# Editing a two-helix minibinder against ribosomal protein uL10

The binder covers a largely hydrophobic surface of large ribosomal subunit protein uL10 from Chloroflexota, running from strands and loops onto helices, with scattered charged residues along the way.

Target sequence: MAITRQRKEDLVAIYSDILAGTDGFIVTEYRGLTVAKLDDLRDKLREASGTYTITKNTLFSIALRDNGWPVPERLLLGPTALAFGNGNLPAVAKVVQAFAKDNSELFIVKGGVMGTAIFGAKDLEAVASLPTMDELRAQLAGLIVQPAAQIAGLLNAATSQVVNVIQAYLDDRQKGEDAA

Starting binder, 64 residues: SSEEKKERAILIMRLLIDQAAVLKKQLEKELAENGNGDEDIKKLIDTVKKVMKMLEEIIEALES

In silico complex, binder last:
């Protein structure tokens, strides 16, 4: 498809505006999904305040670089569509994870970006299990001063391995320095 | 594997630090709008900072 220089510049500007308003995105690939299924995905993402957009990967990569985002070059290969969060990527990740489970032959999660981190498809469950911003605020407001393990413990539902690593570190730090 | 578990834990902690940084900025804006006198918001900001610092220390220890 022939795209003028002006249209390319317009698309990069559009992507930059999206990036200014997002906390991250999930890279997906789909093949042969019906319009009804795609509409279902879009409706569920909208309920989570997310959006689903087909992007031109090379132009999107330019927008990522221009705005200081990590560029997940390996993920942005081939026909991709992106689910964007609006301060709520964990909720968007839950929607995408559920949809991928129900449509595993036709819909593939490749990975994504949240904040400064690139994550792979295997990490989607962990992202989906992070607290929403409202949950994080409420949980921290309920604490006076707490070790990081209690924050990790609140994430335990989908990230028990993280809790175990953090607990082991804190237990060791708490008691293991009284040698001799 | 134990290296994969460590890498995953570091990823989750970095994601949580990023979320906490966003929350801190929101709270700082809220404090400024309330005239910088809201003690509950100040206390919450301090808690967020302490949690972020502790997570950073754990990541550093795991990467050493």
């Amino acid at each position: 498809m022939a795209i003028t220089r002006q249209r390319k510049e317009d698309l990069v500007a559009i992507y930059s505006d999206i990036l200014a308003g997002t906390d991250g995105f999930i890279v997906t690939e789909y093949r042969g999904l019906t319009v009804a299924k795609l509409d279902d995905l879009r409706d569920k993402l909208r309920e989570a305040s997310g959006t689903y957009t087909i992007t031109k990967n090379t132009l999107f990569s330019i927008a990522l670089r221009d705005n200081g985002w990590p560029v997940p070059e390996r993920l942005l290969l081939g026909p991709t569509a992106l689910a964007f969060g609006n301060g709520n990527l964990p909720a968007v990740a839950k929607v995408v994870q559920a949809f991928a489970k129900d449509n595993s032959e036709l819909f593939i999660v490749k990975g994504g970006v949240m904040g400064t981190a690139i994550f792979g498809a295997k990490d989607l469950e962990a992202v989906a299990s992070l607290p929403t911003m409202d949950e994080l605020r409420a949980q921290l407001a309920g604490l006076i001063v707490q070790p990081a393990a209690q924050i990790a413990g609140l994430l335990n539902a989908a990230t028990s391995q993280v809790v175990n690593v953090i607990q082991a570190y804190l237990d060791d730090r708490q008691k293991g320095e009284d040698a001799a | 594997s134990s290296e994969e578990k460590k890498e995953r834990a570091i990823l989750i902690m970095r994601l949580l630090i990023d979320q906490a940084a966003v929350l801190k900025k929101q709270l700082e804006k809220e404090l400024a709008e309330n005239g910088n006198g809201d003690e509950d918001i100040k206390k919450l900001i301090d808690t967020v900072k302490k949690v972020m610092k502790m997570l950073e220390e754990i990541i550093e220890a795991l990467e050493s």

All structures and outcomes here are computed, and none has been confirmed by experiment. Each design is made from and compared with the reference, meaning the best design so far, initially the starting binder.

## 1. L11I, L44D and K50V

Binder L11, on helix 1, rests against target F119 and D123. On helix 2, L44 meets target L140 and A141, while K50 has no steady partner. In the presence of these edits, predicted binding appears greatly diminished.

No reliable pose emerges. Placing aspartate against a hydrophobic patch is a plausible cause, although the edits are not separated.

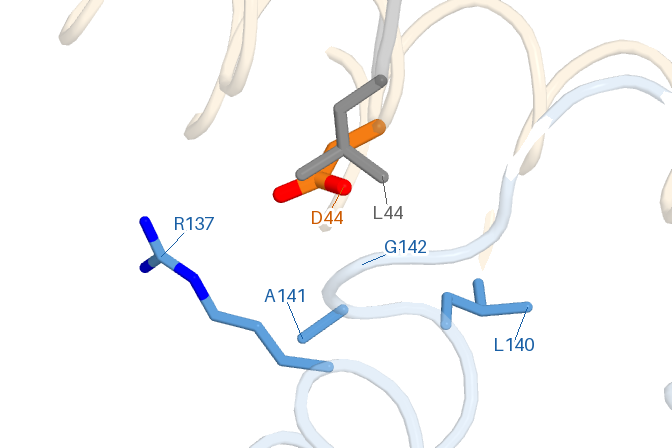
L44D beside target R137, L140 and A141, with the old side chain gray, the new one orange and target residues blue. Only one of the repeated predictions is pictured each time, with dashes for its possible hydrogen bonds; some don't hold up in repeat predictions, and the text doesn't count them.

## 2. L15E, L23V and L44Q

On helix 1, L15 touches target M114 and L130, and L23 touches target M133, L136 and R137. Binder L44 lies against target L140 and A141. Engineered into the reference, these edits sharply loosen predicted binding.

The binder again cannot be placed with confidence. Making one interface leucine charged, another shorter and a third polar probably removes too much hydrophobic packing.

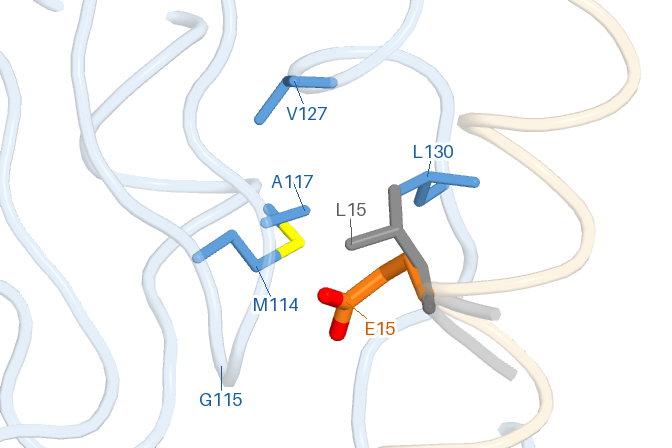
L15E near target M114, V127 and L130.

## 3. D18A

Binder D18, on helix 1, sits against target G115 and hydrogen-bonds to target T116, including its backbone. With D18A, the modelled association seems to improve greatly, and this design becomes the reference.

A18 now contacts target M114. Binder L15, V22 and L44 pick up target V127, G87 and R137 respectively, while I12 leaves target A126. The hydrogen bonds may not have repaid the cost of stripping water from a carboxylate, and alanine may let the helix settle more snugly.

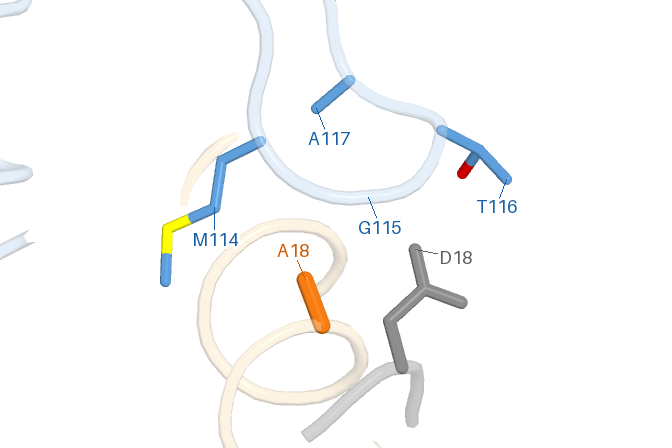
D18A beside target M114, G115 and T116.

## 4. L15V

Binder L15 now nestles among target M114, V127 and L130. In the presence of L15V, computed binding appears diminished.

Valine keeps target M114 and L130 but misses V127. Binder L16 also loses target L130, and Q19 loses target M133. Hydrophobicity alone seems insufficient here: valine has less reach than leucine, and its beta branching suits a helix less well.

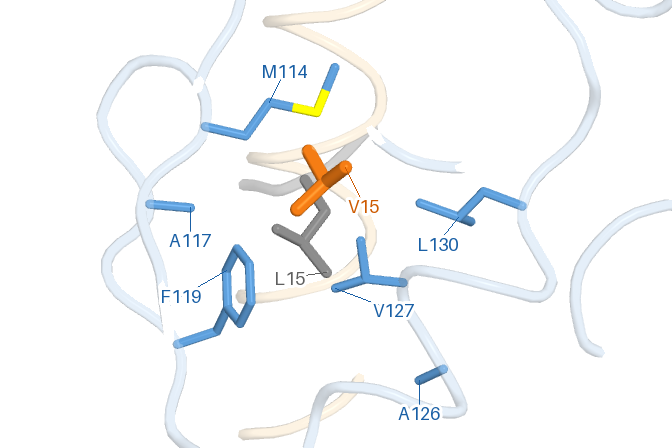
L15V among target M114, V127 and L130.

## 5. I12D, L15F and V22K

Along helix 1, I12 contacts target T159 and V162, L15 contacts target M114, V127 and L130, and V22 contacts target D23, G87 and M133. Built into the reference, these edits loosen predicted binding.

F15 adds target A117, F119 and A126, and K22 forms a salt bridge with target D23, but D12 only grazes target A126 and L155. Trading isoleucine's packing for a charge may outweigh those additions, though either of the other edits could also hurt.

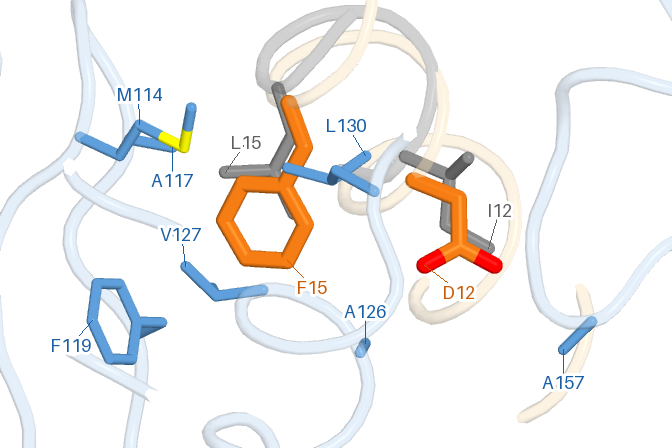
L15F and I12D with target M114, F119, A126 and L130.

## 6. V22Q

Binder V22 lies against target D23, G87 and M133. With V22Q, the predicted association seems to hold, and the reference keeps valine.

Glutamine touches the same residues, with small contact changes elsewhere. This partly polar site appears to accept either a hydrophobic or a neutral polar side chain.

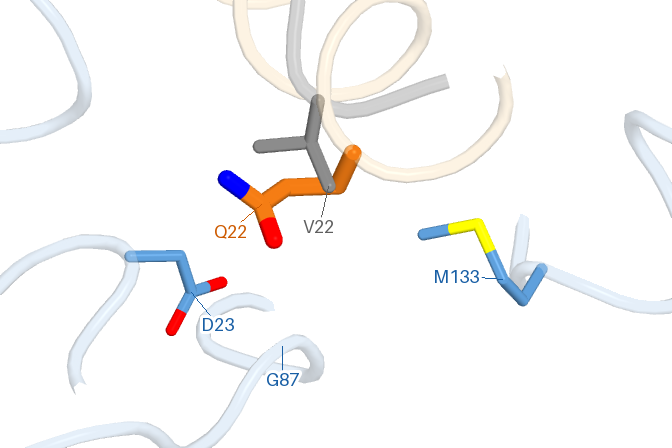
V22Q beside target D23, G87 and M133.

## 7. Q19E, E30L and M54R

Binder Q19 hydrogen-bonds to the backbone of target P131 and contacts target M114, M133 and L136. Further along helix 1, E30 forms a salt bridge with target R137, while M54 on helix 2 touches target I151. In the presence of these edits, modelled binding appears much diminished.

E19 loses the hydrogen bond and target L136, and neither L30 nor R54 finds a steady partner. Glutamate's charged side chain cannot donate a hydrogen bond as glutamine's can, which may matter, but every edit here removes an interaction.

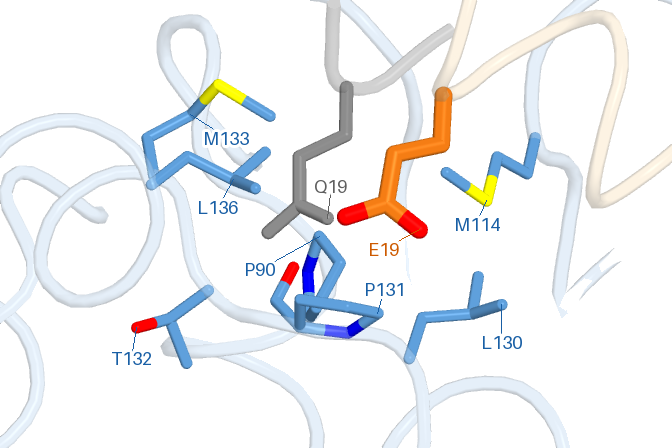
Q19E near target M114, P131, M133 and L136.

## 8. K5H, L44I and E57L

Binder K5, early in helix 1, has no steady contact. L44 touches target R137, L140, A141 and I144, and E57, late in helix 2, forms a salt bridge with target R173. Engineered into the reference, these edits preserve predicted binding and are not carried forward.

H5 hydrogen-bonds to target Q161, I44 retains only target A141, and L57 brushes target Y169. Gains may offset losses, or the salt bridge and the exact fit at binder position 44 may matter little.

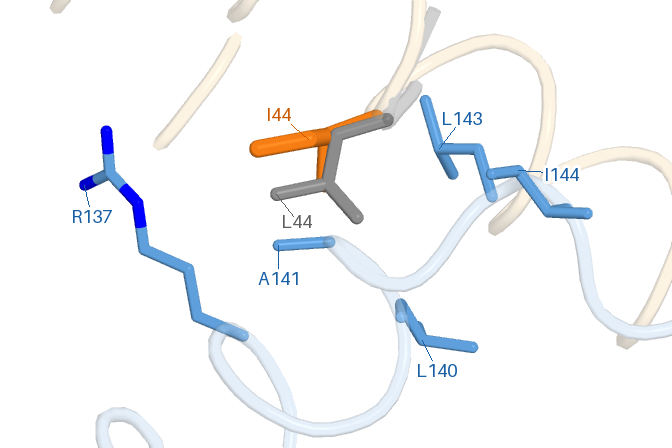
L44I beside target R137, L140, A141 and I144.

## 9. R14K, I41M and V48F

Binder R14, on helix 1, touches target A117. On helix 2, I41 has no steady partner and V48 just reaches target L140. With these edits, the computed association seems to hold, leaving the reference unchanged.

K14 keeps target A117, M41 stays unengaged, and F48 meets target L136 and I151. The pose shifts: binder Q26 and L27 gain target M133, while A9, M13 and L15 lose target V162, I166 and L130 respectively. Packing seems to be redistributed without net benefit.

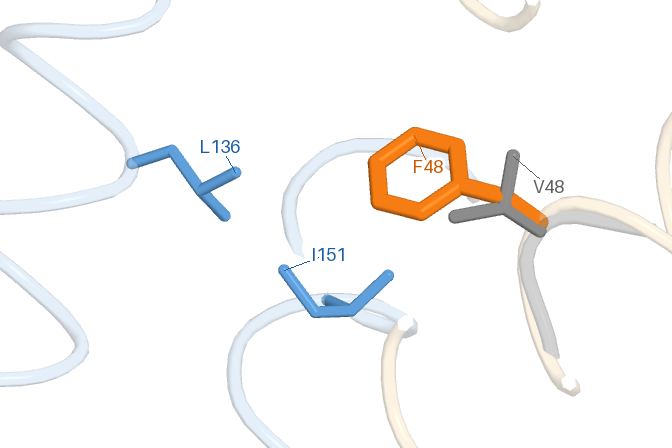
V48F near target L136 and I151, with the old binder laid onto the new pose.

## 10. I41Y

Binder I41 makes no lasting contact with the target. In the presence of I41Y, predicted binding appears essentially unaffected, so isoleucine stays.

Tyrosine only skims target R137. As with methionine, the position probably lies too far from the interface to contribute much.

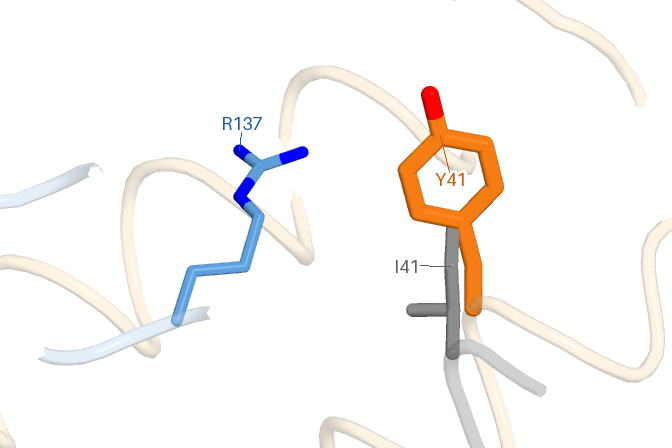
I41Y near target R137.

## 11. R8Q, L23R and E57L

Binder R8, on helix 1, forms a salt bridge with target D123, as E57 does with target R173. L23 sits against target M133, L136 and R137. Introduced into the reference, these edits severely loosen modelled binding.

There is no dependable pose to inspect. E57L is tolerated in design 8, and L23R is a reasonable suspect because it brings a positive charge into a hydrophobic site beside target R137. Losing both salt bridges could also contribute.

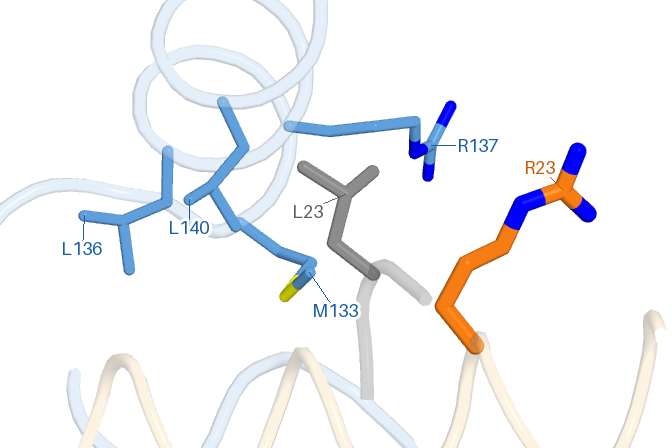
L23R among target M133, L136, R137 and L140.

## 12. R8F, L16F and L23F

On helix 1, R8 pairs with target D123, L16 touches target L130, L155 and A158, and L23 touches target M133, L136 and R137. With these edits, the predicted association seems to improve, and all three enter the reference.

F8 exchanges the salt bridge for contact with target V162. F16 lies among target P131, L136, L154 and L155, while F23 keeps leucine's partners and adds target L140. The larger rings probably fill the hydrophobic surface better, though none can be credited individually.

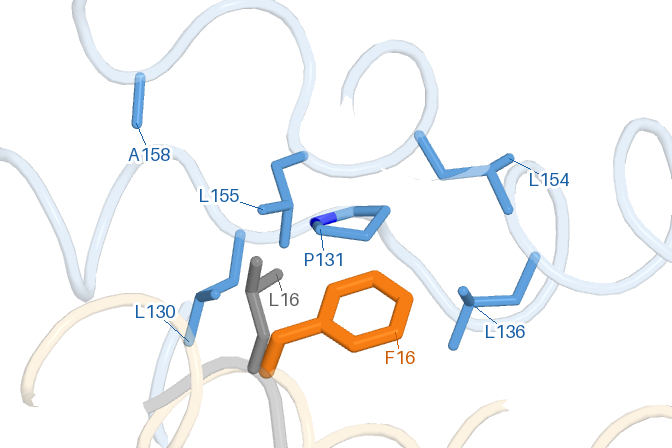
L16F among target P131, L136, L154 and L155.

## 13. L27V

Binder L27, late in helix 1, only brushes target R137. In the presence of L27V, computed binding appears unaffected, and the edit is not kept.

Valine makes the same glancing contact, suggesting that side-chain length matters little at this edge.

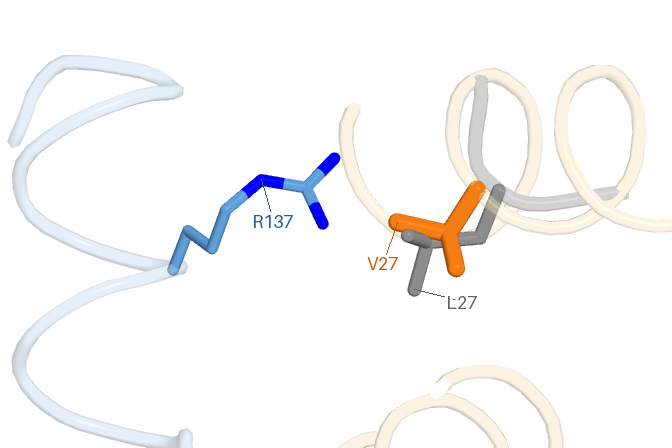
L27V beside target R137.

## 14. M54Q, I58V and L62M

On helix 2, M54 contacts target A148 and I151, I58 contacts target Y169, and L62 contacts target V165. Engineered into the reference, these edits preserve predicted binding and are not retained.

Q54 keeps target I151, V58 grazes target L170, and M62 rests on target Y169, also hydrogen-bonding to it through the binder backbone. This end seems adaptable, perhaps because one residue can take over another's partner.

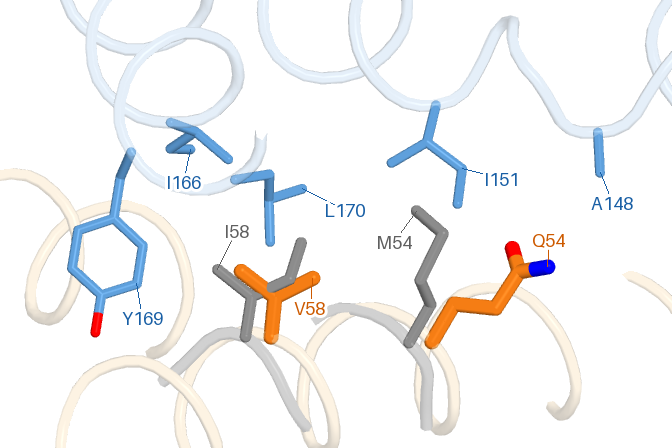
M54Q and I58V near target A148, I151, Y169 and L170.

## 15. Q19N

Binder Q19 touches target P90, M114, L130 and M133 and hydrogen-bonds to the backbone of target P131. With Q19N, the modelled association seems to hold, and the reference keeps glutamine.

The shorter asparagine loses target P90 and M133 but preserves the hydrogen bond. Together with design 7, this suggests that the amide matters more than the length.

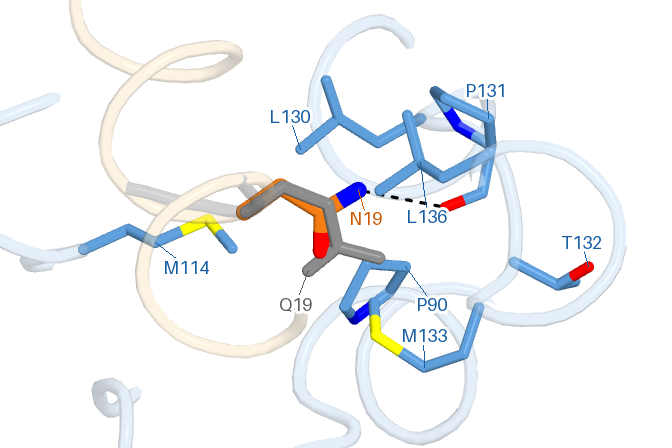
Q19N beside target M114, L130 and P131.

## The best design and what the target wants

Design 12 is best overall. It carries R8F, L16F, D18A and L23F and is predicted to bind far better than the start.

Final sequence: SSEEKKEFAILIMRLFIAQAAVFKKQLEKELAENGNGDEDIKKLIDTVKKVMKMLEEIIEALES

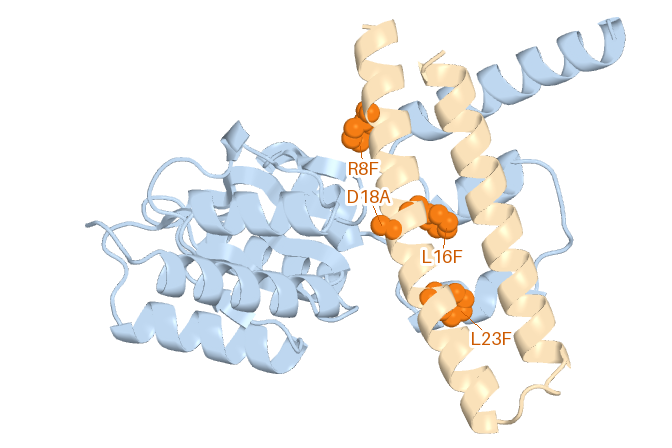
The final complex, with the target pale blue, the binder pale orange and side chains that differ from the start as orange spheres.

The predictions favor a broad hydrophobic face on binder helix 1: I12 toward target V162, L15 reaching target M114, V127 and L130, and phenylalanines at 8, 16 and 23, which are supported as a group. The clearest single-edit preferences are alanine over aspartate at 18 and leucine over valine at 15. Within that face, position 19 appears to want a neutral amide for the backbone of target P131.

Helix 2 adds hydrophobic support, with L44 on target L140 and V51, M54 and L55 around target I151. Binder positions 22, 27 and 41 and the end of helix 2 tolerate some variation. The predictions argue against charges at binder positions 12, 15, 19, 23, 44 and 54, although each appears only alongside other edits. They favor covering the hydrophobic surface well, even at the price of a hydrogen bond or salt bridge at its rim.